The target is an HPr family phosphocarrier protein from a Bacillota bacterium.

Target sequence: MKKTIKLTNESGLHARPAGVLVNEAKKYDCDVEINYKDKTVNAKSIMNLLSLGINSGSEISIITNGSDEKKALEAIVNILENELN

Starting nanobody binder, numbered sequentially along the chain: QVQLVESGGGLVQPGRSLRLSCAASGYDISSRFVAWYRQAPGKQRELVASIDKDGDTEYADSVKGRFTISRDNGKNTVYLQMNSLKPEDTAVYYCNVIEKGYWGQGTQVTVSS

Predicted starting complex, target first:
């Protein structure tokens, strides 16, 4: 499954928000990936996620694939839209 | 009130080992995503190692196989075992609780022949 969103939180996906996202992604039995421009990375890896350098206002896609893919997508999108401040 | 205190730094010769400690007070880090960063003079701070609440670890490529992050939740402490140290590892090492943005004051590690 895939959903594209625009980040509106002040810091984008830097250290603190990235840590929150990784912790949530690890709860689900599926692949969770973030796509930004030409790069797709594993959202369960803090090192890979931080490598993207995603700023506020950036458009990103969340990609989930596996048994929990729907629950994971809903949870990750909710965090990105509502919980990163 | 919240403090992270790094210790265990020092001056060592290449090939030697050091063990850094990050002791937390005023805050329980046992369920937190904790990282070690380092900053060499004139360079940006870089993530070296991280450990999540479940004990899963990640390492920068430059330290894989040489550094080991671990935690002792009973002591509210995170460690960085640094083996086979190189001059390139010379930096101030910082402990960080990622989700909260808490930082320690840093401990100096100098690797010099």
């Amino acid at each position: 499954m895939k959903k594209t969103i625009k980040l509106t939180n002040e810091s984008g996906l830097h250290a603190r928000p990235a840590g929150v996202l990784v912790n949530e992604a690890k709860k689900y039995d599926c692949d969770v990936e973030i796509n930004y421009k030409d790069k797709t990375v594993n959202a369960k890896s803090i090192m890979n996620l931080l490598s993207l350098g995603i700023n506020s206002g950036s458009e990103i896609s969340i990609i989930t694939n596996g048994s929990d893919e729907k629950k994971a997508l809903e949870a990750i999108v909710n965090i990105l839209e509502n919980e990163l401040n | 009130q919240v403090q992270l205190v790094e210790s265990g730094g020092g001056l060592v010769q290449p090939g030697r080992s050091l063990r850094l400690s990050c002791a937390a007070s005023g805050y329980d880090i046992s369920s937190r995503f904790v990282a070690w960063y380092r900053q060499a003079p004139g360079k940006q701070r870089e993530l070296v190692a991280s450990i999540d609440k479940d004990g899963d670890t990640e390492y920068a490529d430059s330290v894989k196989g040489r550094f080991t992050i671990s935690r002792d939740n009973g002591k509210n402490t995170v460690y960085l075992q640094m083996n086979s140290l190189k001059p390139e590892d010379t930096a101030v090492y910082y402990c960080n609780v990622i989700e909260k943005g808490y930082w320690g004051q840093g401990t100096q590690v100098t690797v010099s022949s």

All structures and outcomes here are predictions from a structural model, and none has been verified by measurement.

## Trial 1: D52→Y

Can D52→Y be expected to benefit engagement of the target?

Result: Yes, it is predicted to be beneficial. In the binder's CDR2, D52 forms a salt bridge with target K26. The larger tyrosine lies against target V22, K26 and I46 and hydrogen-bonds to the I46 backbone. Binder D54 takes over the salt bridge, and binder K53 now meets target N23. The ring probably helps by covering nonpolar surface while the lysine keeps an acidic partner. This variant becomes the template, the running best on which further mutations are made.

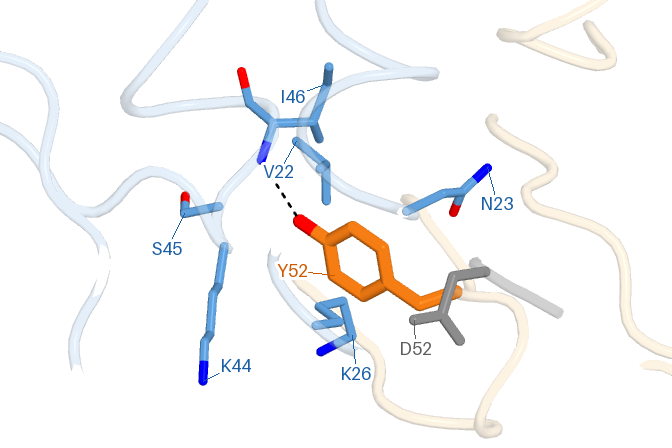
D52→Y near target V22, N23, K26, K44, S45 and I46, with the old side chain gray, the new one orange and target residues blue. These views use one predicted model apiece and draw its polar contacts as dashes; the text follows the consensus of the predictions, so the two can differ.

## Trial 2: Y59→R/I98→P/K100→L

Could you say whether Y59→R/I98→P/K100→L is favourable for predicted binding?

Result: No, it is strongly unfavourable, and the model finds no reliable placement for the binder. Beforehand, Y59 in CDR2 grazes target M47, while in CDR3, I98 brushes target A15, R16, G19 and I46, and K100 brushes R16. Proline may distort CDR3, but the three effects cannot be separated. The template stays.

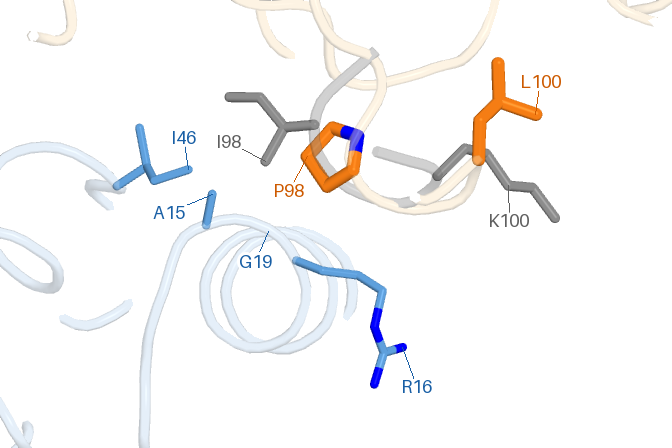
I98→P and K100→L with target A15, R16, G19 and I46.

## Trial 3: R32→A/F33→L

Is R32→A/F33→L neutral as far as predicted binding goes?

Result: No, it is beneficial. In CDR1, position 32 has no lasting target contact as either residue. F33 rests on target G19, V22, N23 and I46, whereas leucine keeps only G19 and I46. Binder I98 now packs against I46 and binder E99 against G19, although framework L47 loses its hold on I46. The smaller leucine may let CDR3 settle closer, but neither mutation is tested alone. Both enter the template.

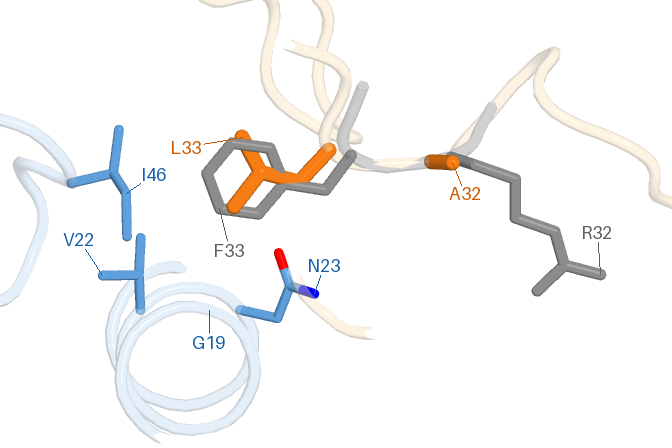
F33→L and R32→A with target G19, V22, N23 and I46.

## Trial 4: S50→D

What does S50→D do to the modelled interaction with the target?

Result: Nothing notable; the interaction holds. S50 in CDR2 only skims target I46 and M47. Aspartate sits more fully against I46, but gains no hydrogen bond or salt bridge, which may be why the closer contact brings no clear benefit. The template keeps serine.

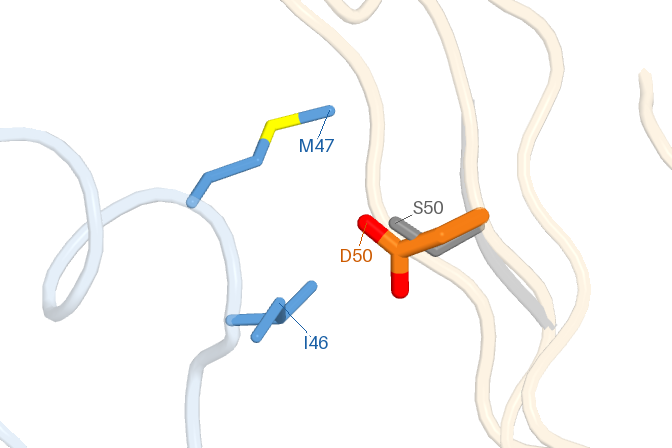
S50→D beside target I46 and M47.

## Trial 5: S31→L/S50→D/K53→V

Is the S31→L/S50→D/K53→V variant predicted to bind more tightly than the template?

Result: Yes, it is predicted to bind more tightly. Position 31 in CDR1 makes no steady contact before or after. D50 again meets target I46, and V53 in CDR2 only brushes target N23, where lysine packed. Binder Y52 adds a hydrogen bond to the backbone of target K44. Since S50→D alone is neutral, the gain probably needs at least one of the other mutations, perhaps through a subtle shift of CDR2. All three enter the template.

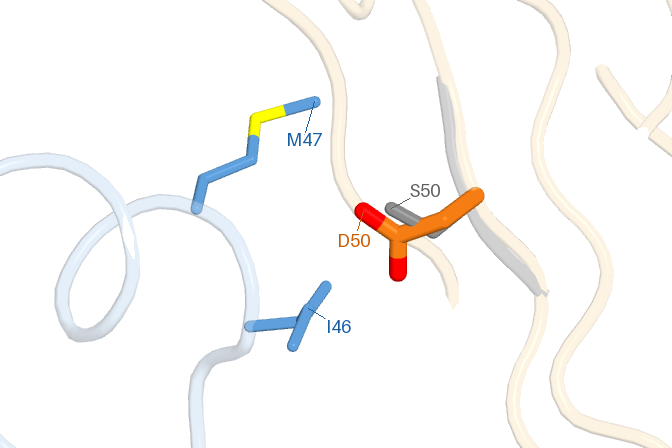
S50→D with target I46 and M47.

## Trial 6: Y52→F

True or false: with Y52→F, the binder is predicted to bind less well than the template?

Result: False; predicted binding is about the same. Phenylalanine keeps the packing against target V22, K26 and I46 but, lacking the hydroxyl, loses the hydrogen bonds to the K44 and I46 backbone. Binder E58 picks up a bond to the I46 backbone, possibly compensating. The ring therefore seems to matter more than its hydroxyl. Y52 is retained.

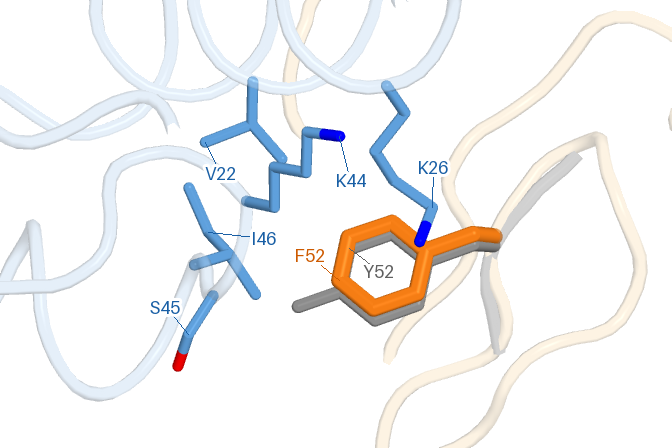
Y52→F among target V22, K26, K44, S45 and I46.

## Trial 7: D50→N/E58→H

Can D50→N/E58→H be regarded as beneficial for modelled engagement of the target?

Result: No, it is detrimental. N50 lies against target I46 just as aspartate does. E58 in CDR2 hydrogen-bonds to S45, in a target loop, and packs against S45 and M47; histidine keeps only M47. Losing S45 is the likelier cause, though the paired mutation prevents a firm assignment. Neither is kept.

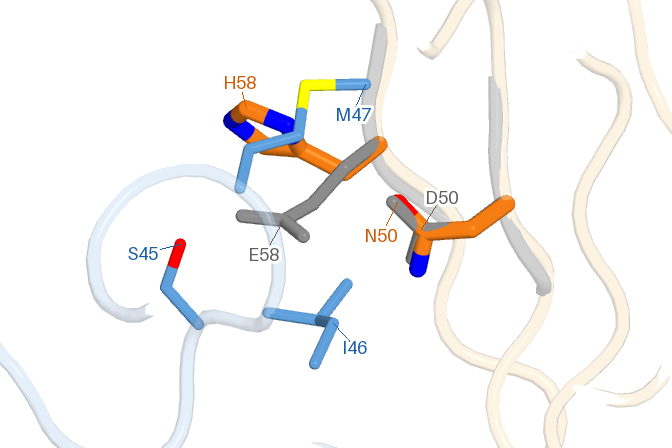
E58→H and D50→N with target S45, I46 and M47.

## Trial 8: Y52→W/I98→L

Would you call Y52→W/I98→L favourable for predicted binding?

Result: No, it is very unfavourable. W52 covers target V22, N23 and K26, but gives up I46 and tyrosine's backbone hydrogen bonds. L98 keeps target I46 and loses A15. Binder L33 also leaves I46 and binder E99 leaves G19, which a new bond from E58 to the I46 backbone does not offset. Tryptophan may be too bulky here, though leucine could contribute. The template stands.

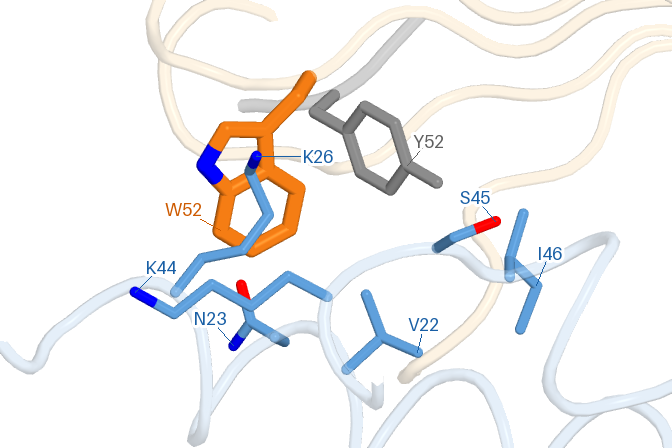
Y52→W with target V22, N23, K26, K44, S45 and I46.

## Trial 9: I98→V

Is I98→V expected to be neutral for binding?

Result: Yes, it is predicted to be neutral. Valine, one carbon shorter, still reaches target I46 but no longer packs against A15. That contact appears dispensable, so its loss is unlikely to account for trial 8 by itself. The template keeps I98.

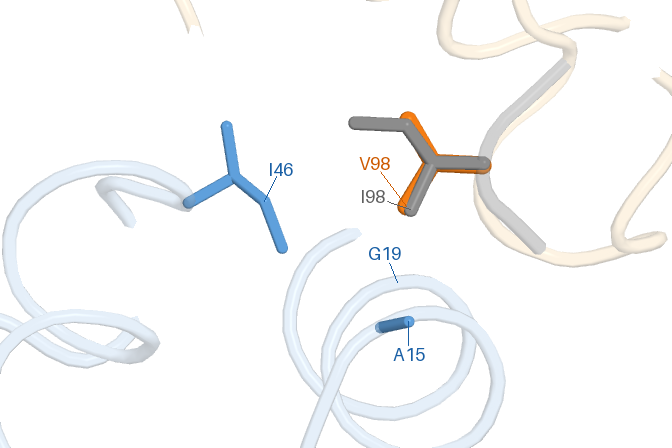
I98→V near target A15, G19 and I46.

## Trial 10: L33→A/D56→T

How does L33→A/D56→T affect the predicted interaction?

Result: It loosens the interaction greatly. Alanine hardly reaches target I46, against which L33 packs, and threonine cannot keep the salt bridge from D56 in CDR2 to target K26. Other contacts go too: binder D50 with I46, Y52 with the K44 backbone, and I98 with A15. Lost nonpolar bulk and lost charge are both plausible causes. The template is unchanged.

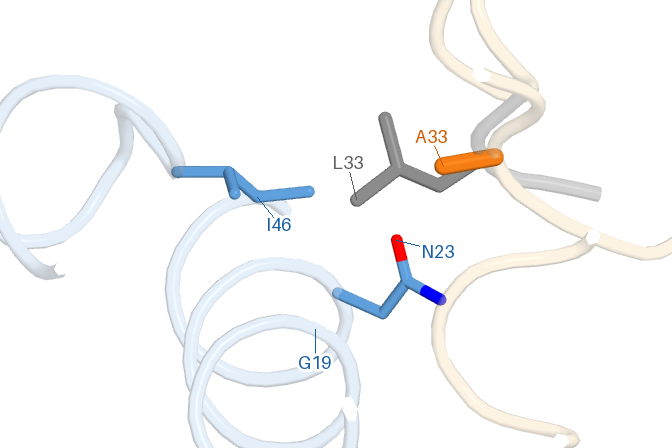
L33→A with target G19, N23 and I46.

## Trial 11: L33→I/E58→R/I98→T

Does the L33→I/E58→R/I98→T variant bind more tightly than the template in the model?

Result: No; predicted binding is far weaker, with no trustworthy arrangement of the complex. L33 and I98 both pack against target I46 in the template; the mutations reshape one and make the other more polar. Arginine also reverses the charge of the residue that bonds to target S45. Any of these could be responsible, and none is kept.

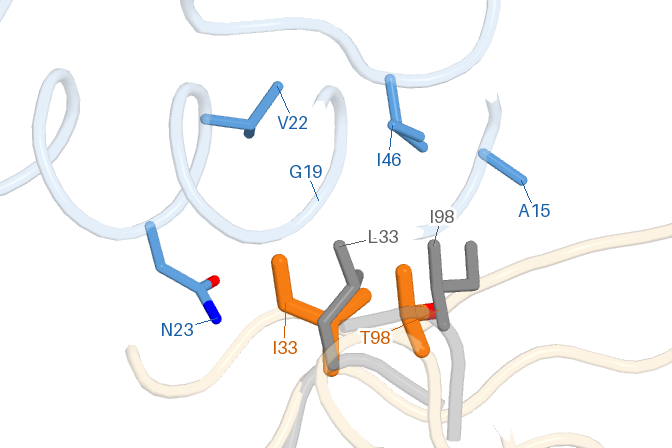
I98→T and L33→I, overlaid on the template's pose, with target A15, G19, V22, N23 and I46.

## Trial 12: D50→E/D54→N

True or false: D50→E/D54→N leaves the binder with weaker predicted binding than the template?

Result: True, and by a wide margin. The longer E50 reaches target M47 as well as I46, but uncharged N54 loses aspartate's salt bridge and scarcely meets target K26. Binder Y52 also loses its bond to the K44 backbone. The missing charge may be to blame, or glutamate may crowd the interface. Both aspartates stay.

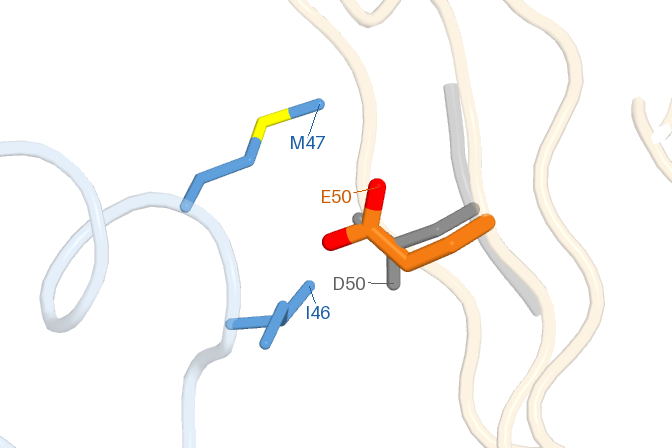
D50→E beside target I46 and M47.

## Trial 13: V53→W/D54→W/K100→Y

Can V53→W/D54→W/K100→Y be expected to help the binder engage the target?

Result: No, it is predicted to be highly detrimental, and the model cannot settle on a binding position. In the template, V53 grazes target N23, D54 pairs with K26, and K100 grazes R16. Adjacent tryptophans remove that acid and may overfill the space around CDR2, while the tyrosine's share is unknown. The template stays.

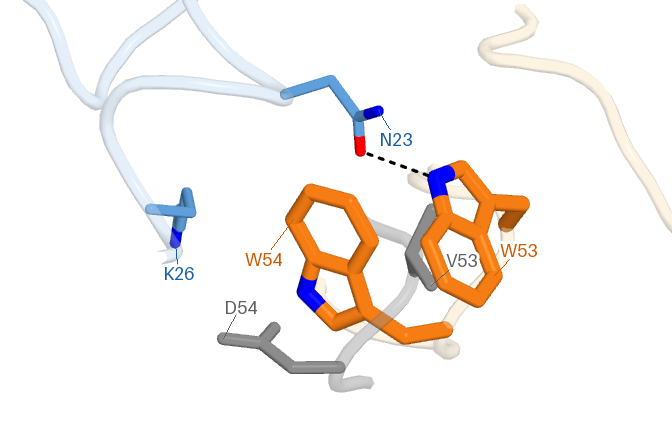
D54→W and V53→W with target N23 and K26.

## Trial 14: Y52→D/D56→S/Y59→K

Could you say whether Y52→D/D56→S/Y59→K favours binding in the model?

Result: No, it is strongly unfavourable, leaving no dependable pose. Y52→D removes the ring covering target V22, K26 and I46, undoing trial 1. D56→S removes an acidic partner of K26, and Y59→K adds positive charge near target M47. The first two look the likeliest causes, but are not isolated here. None is carried forward.

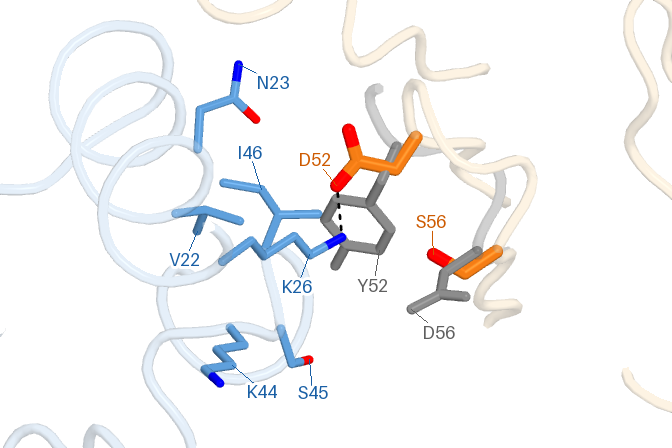
Y52→D and D56→S with target V22, N23, K26, K44, S45 and I46.

## Trial 15: Y59→T/E99→D

Is Y59→T/E99→D a neutral change for predicted binding?

Result: No, it is detrimental. T59 skims target M47 as tyrosine does. In CDR3, D99 preserves glutamate's packing against G19 and V20 on the target helix, along with its hydrogen bond to N23. The contacts do not explain the decline, and the template keeps Y59 and E99.

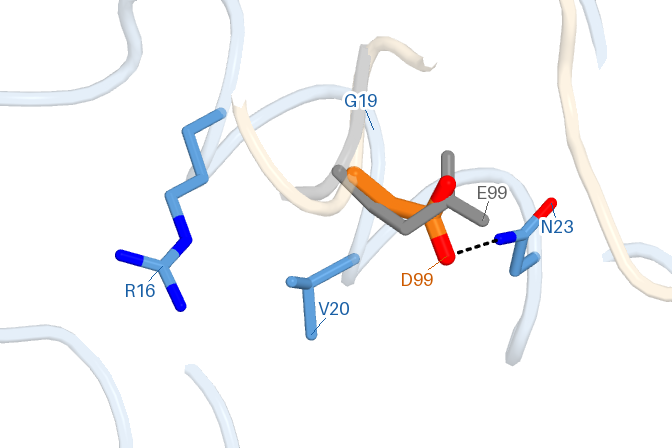
E99→D with target R16, G19, V20 and N23.

## Trial 16: G101→D

What is G101→D predicted to do to the interaction?

Result: Nothing of note; the interaction holds. G101 in CDR3 makes only glancing contact with target R16. Aspartate packs against that arginine but forms no salt bridge, despite the opposite charges, which may explain the lack of gain. Glycine remains.

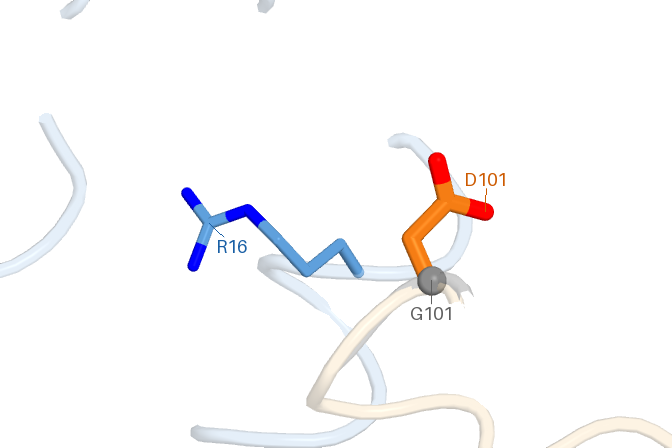
G101→D next to target R16.

## Trial 17: K100→V

Is the K100→V variant expected to bind the target more tightly than the template?

Result: No; predicted binding is weaker. Lysine and valine both just brush target R16, so the contacts offer no explanation. A branched, nonpolar residue might alter the shape of CDR3. The template keeps K100.

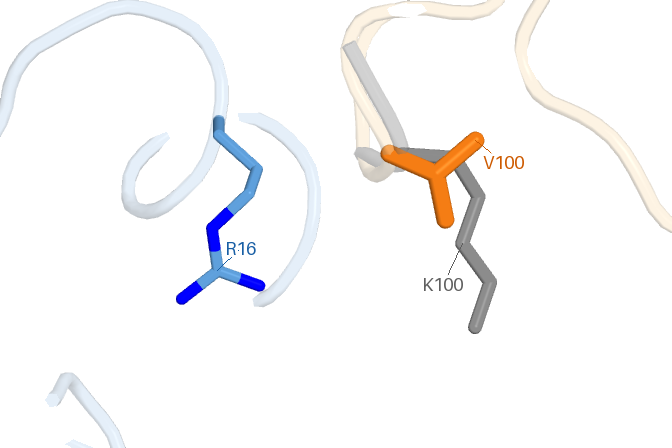
K100→V next to target R16.

## Trial 18: E58→L

True or false: with E58→L, the modelled binder no longer holds the target as well as the template does?

Result: True, it is predicted to bind much less well. Leucine still touches target S45 but cannot hydrogen-bond to it, and the packing against M47 disappears. Binder Y52 also loses its bond to the K44 backbone. This single mutation suggests that glutamate anchors CDR2 at the target loop, consistent with the decline seen with histidine in trial 7. E58 is retained.

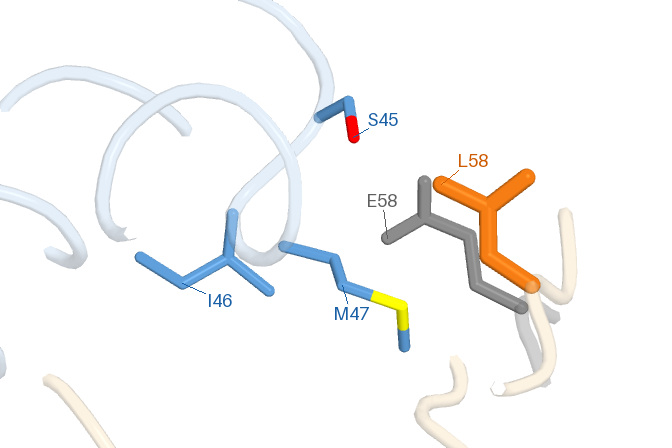
E58→L with target S45, I46 and M47.

## The final design

The best design overall comes from trial 5. It carries S31→L/R32→A/F33→L/S50→D/D52→Y/K53→V and is predicted to bind far better than the starting nanobody, with a confidently modelled interface.

Final sequence: QVQLVESGGGLVQPGRSLRLSCAASGYDISLALVAWYRQAPGKQRELVADIYVDGDTEYADSVKGRFTISRDNGKNTVYLQMNSLKPEDTAVYYCNVIEKGYWGQGTQVTVSS

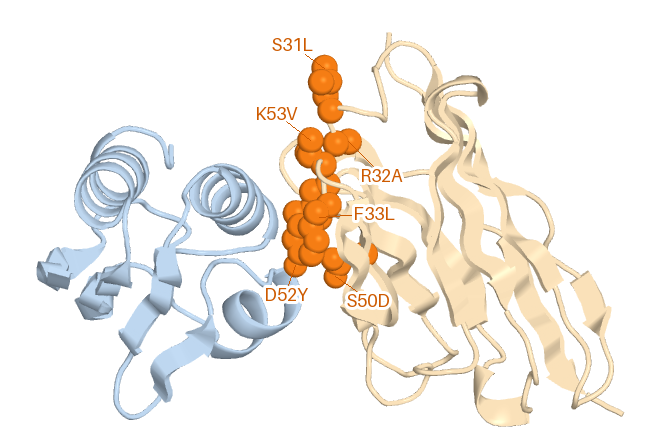
The final complex, with the target pale blue, the binder pale orange and side chains that differ from the start as orange spheres.

## What this target wants

The predictions favour a close fit around target I46, supplied by binder L33, D50, Y52 and I98, with framework L47 against the neighbouring M47. Position 52 suits a tyrosine or phenylalanine ring spanning target V22, K26 and I46. Position 98 accepts isoleucine or valine, and leucine serves well at 33.

Around this core, the predictions favour acidic side chains. Binder E58 bonds to target S45, D54 and D56 pair with target K26, and E99 bonds to target N23 while resting on G19 and V20. The evidence is most direct for E58, because the others are changed only in combinations.

The predictions argue against leucine at 58 and valine at 100. With less certainty, they also discourage tryptophan in CDR2, alanine at 33, proline at 98 and removing either acid that faces K26. Extra contact alone, as at positions 50 and 101, brings no clear predicted gain.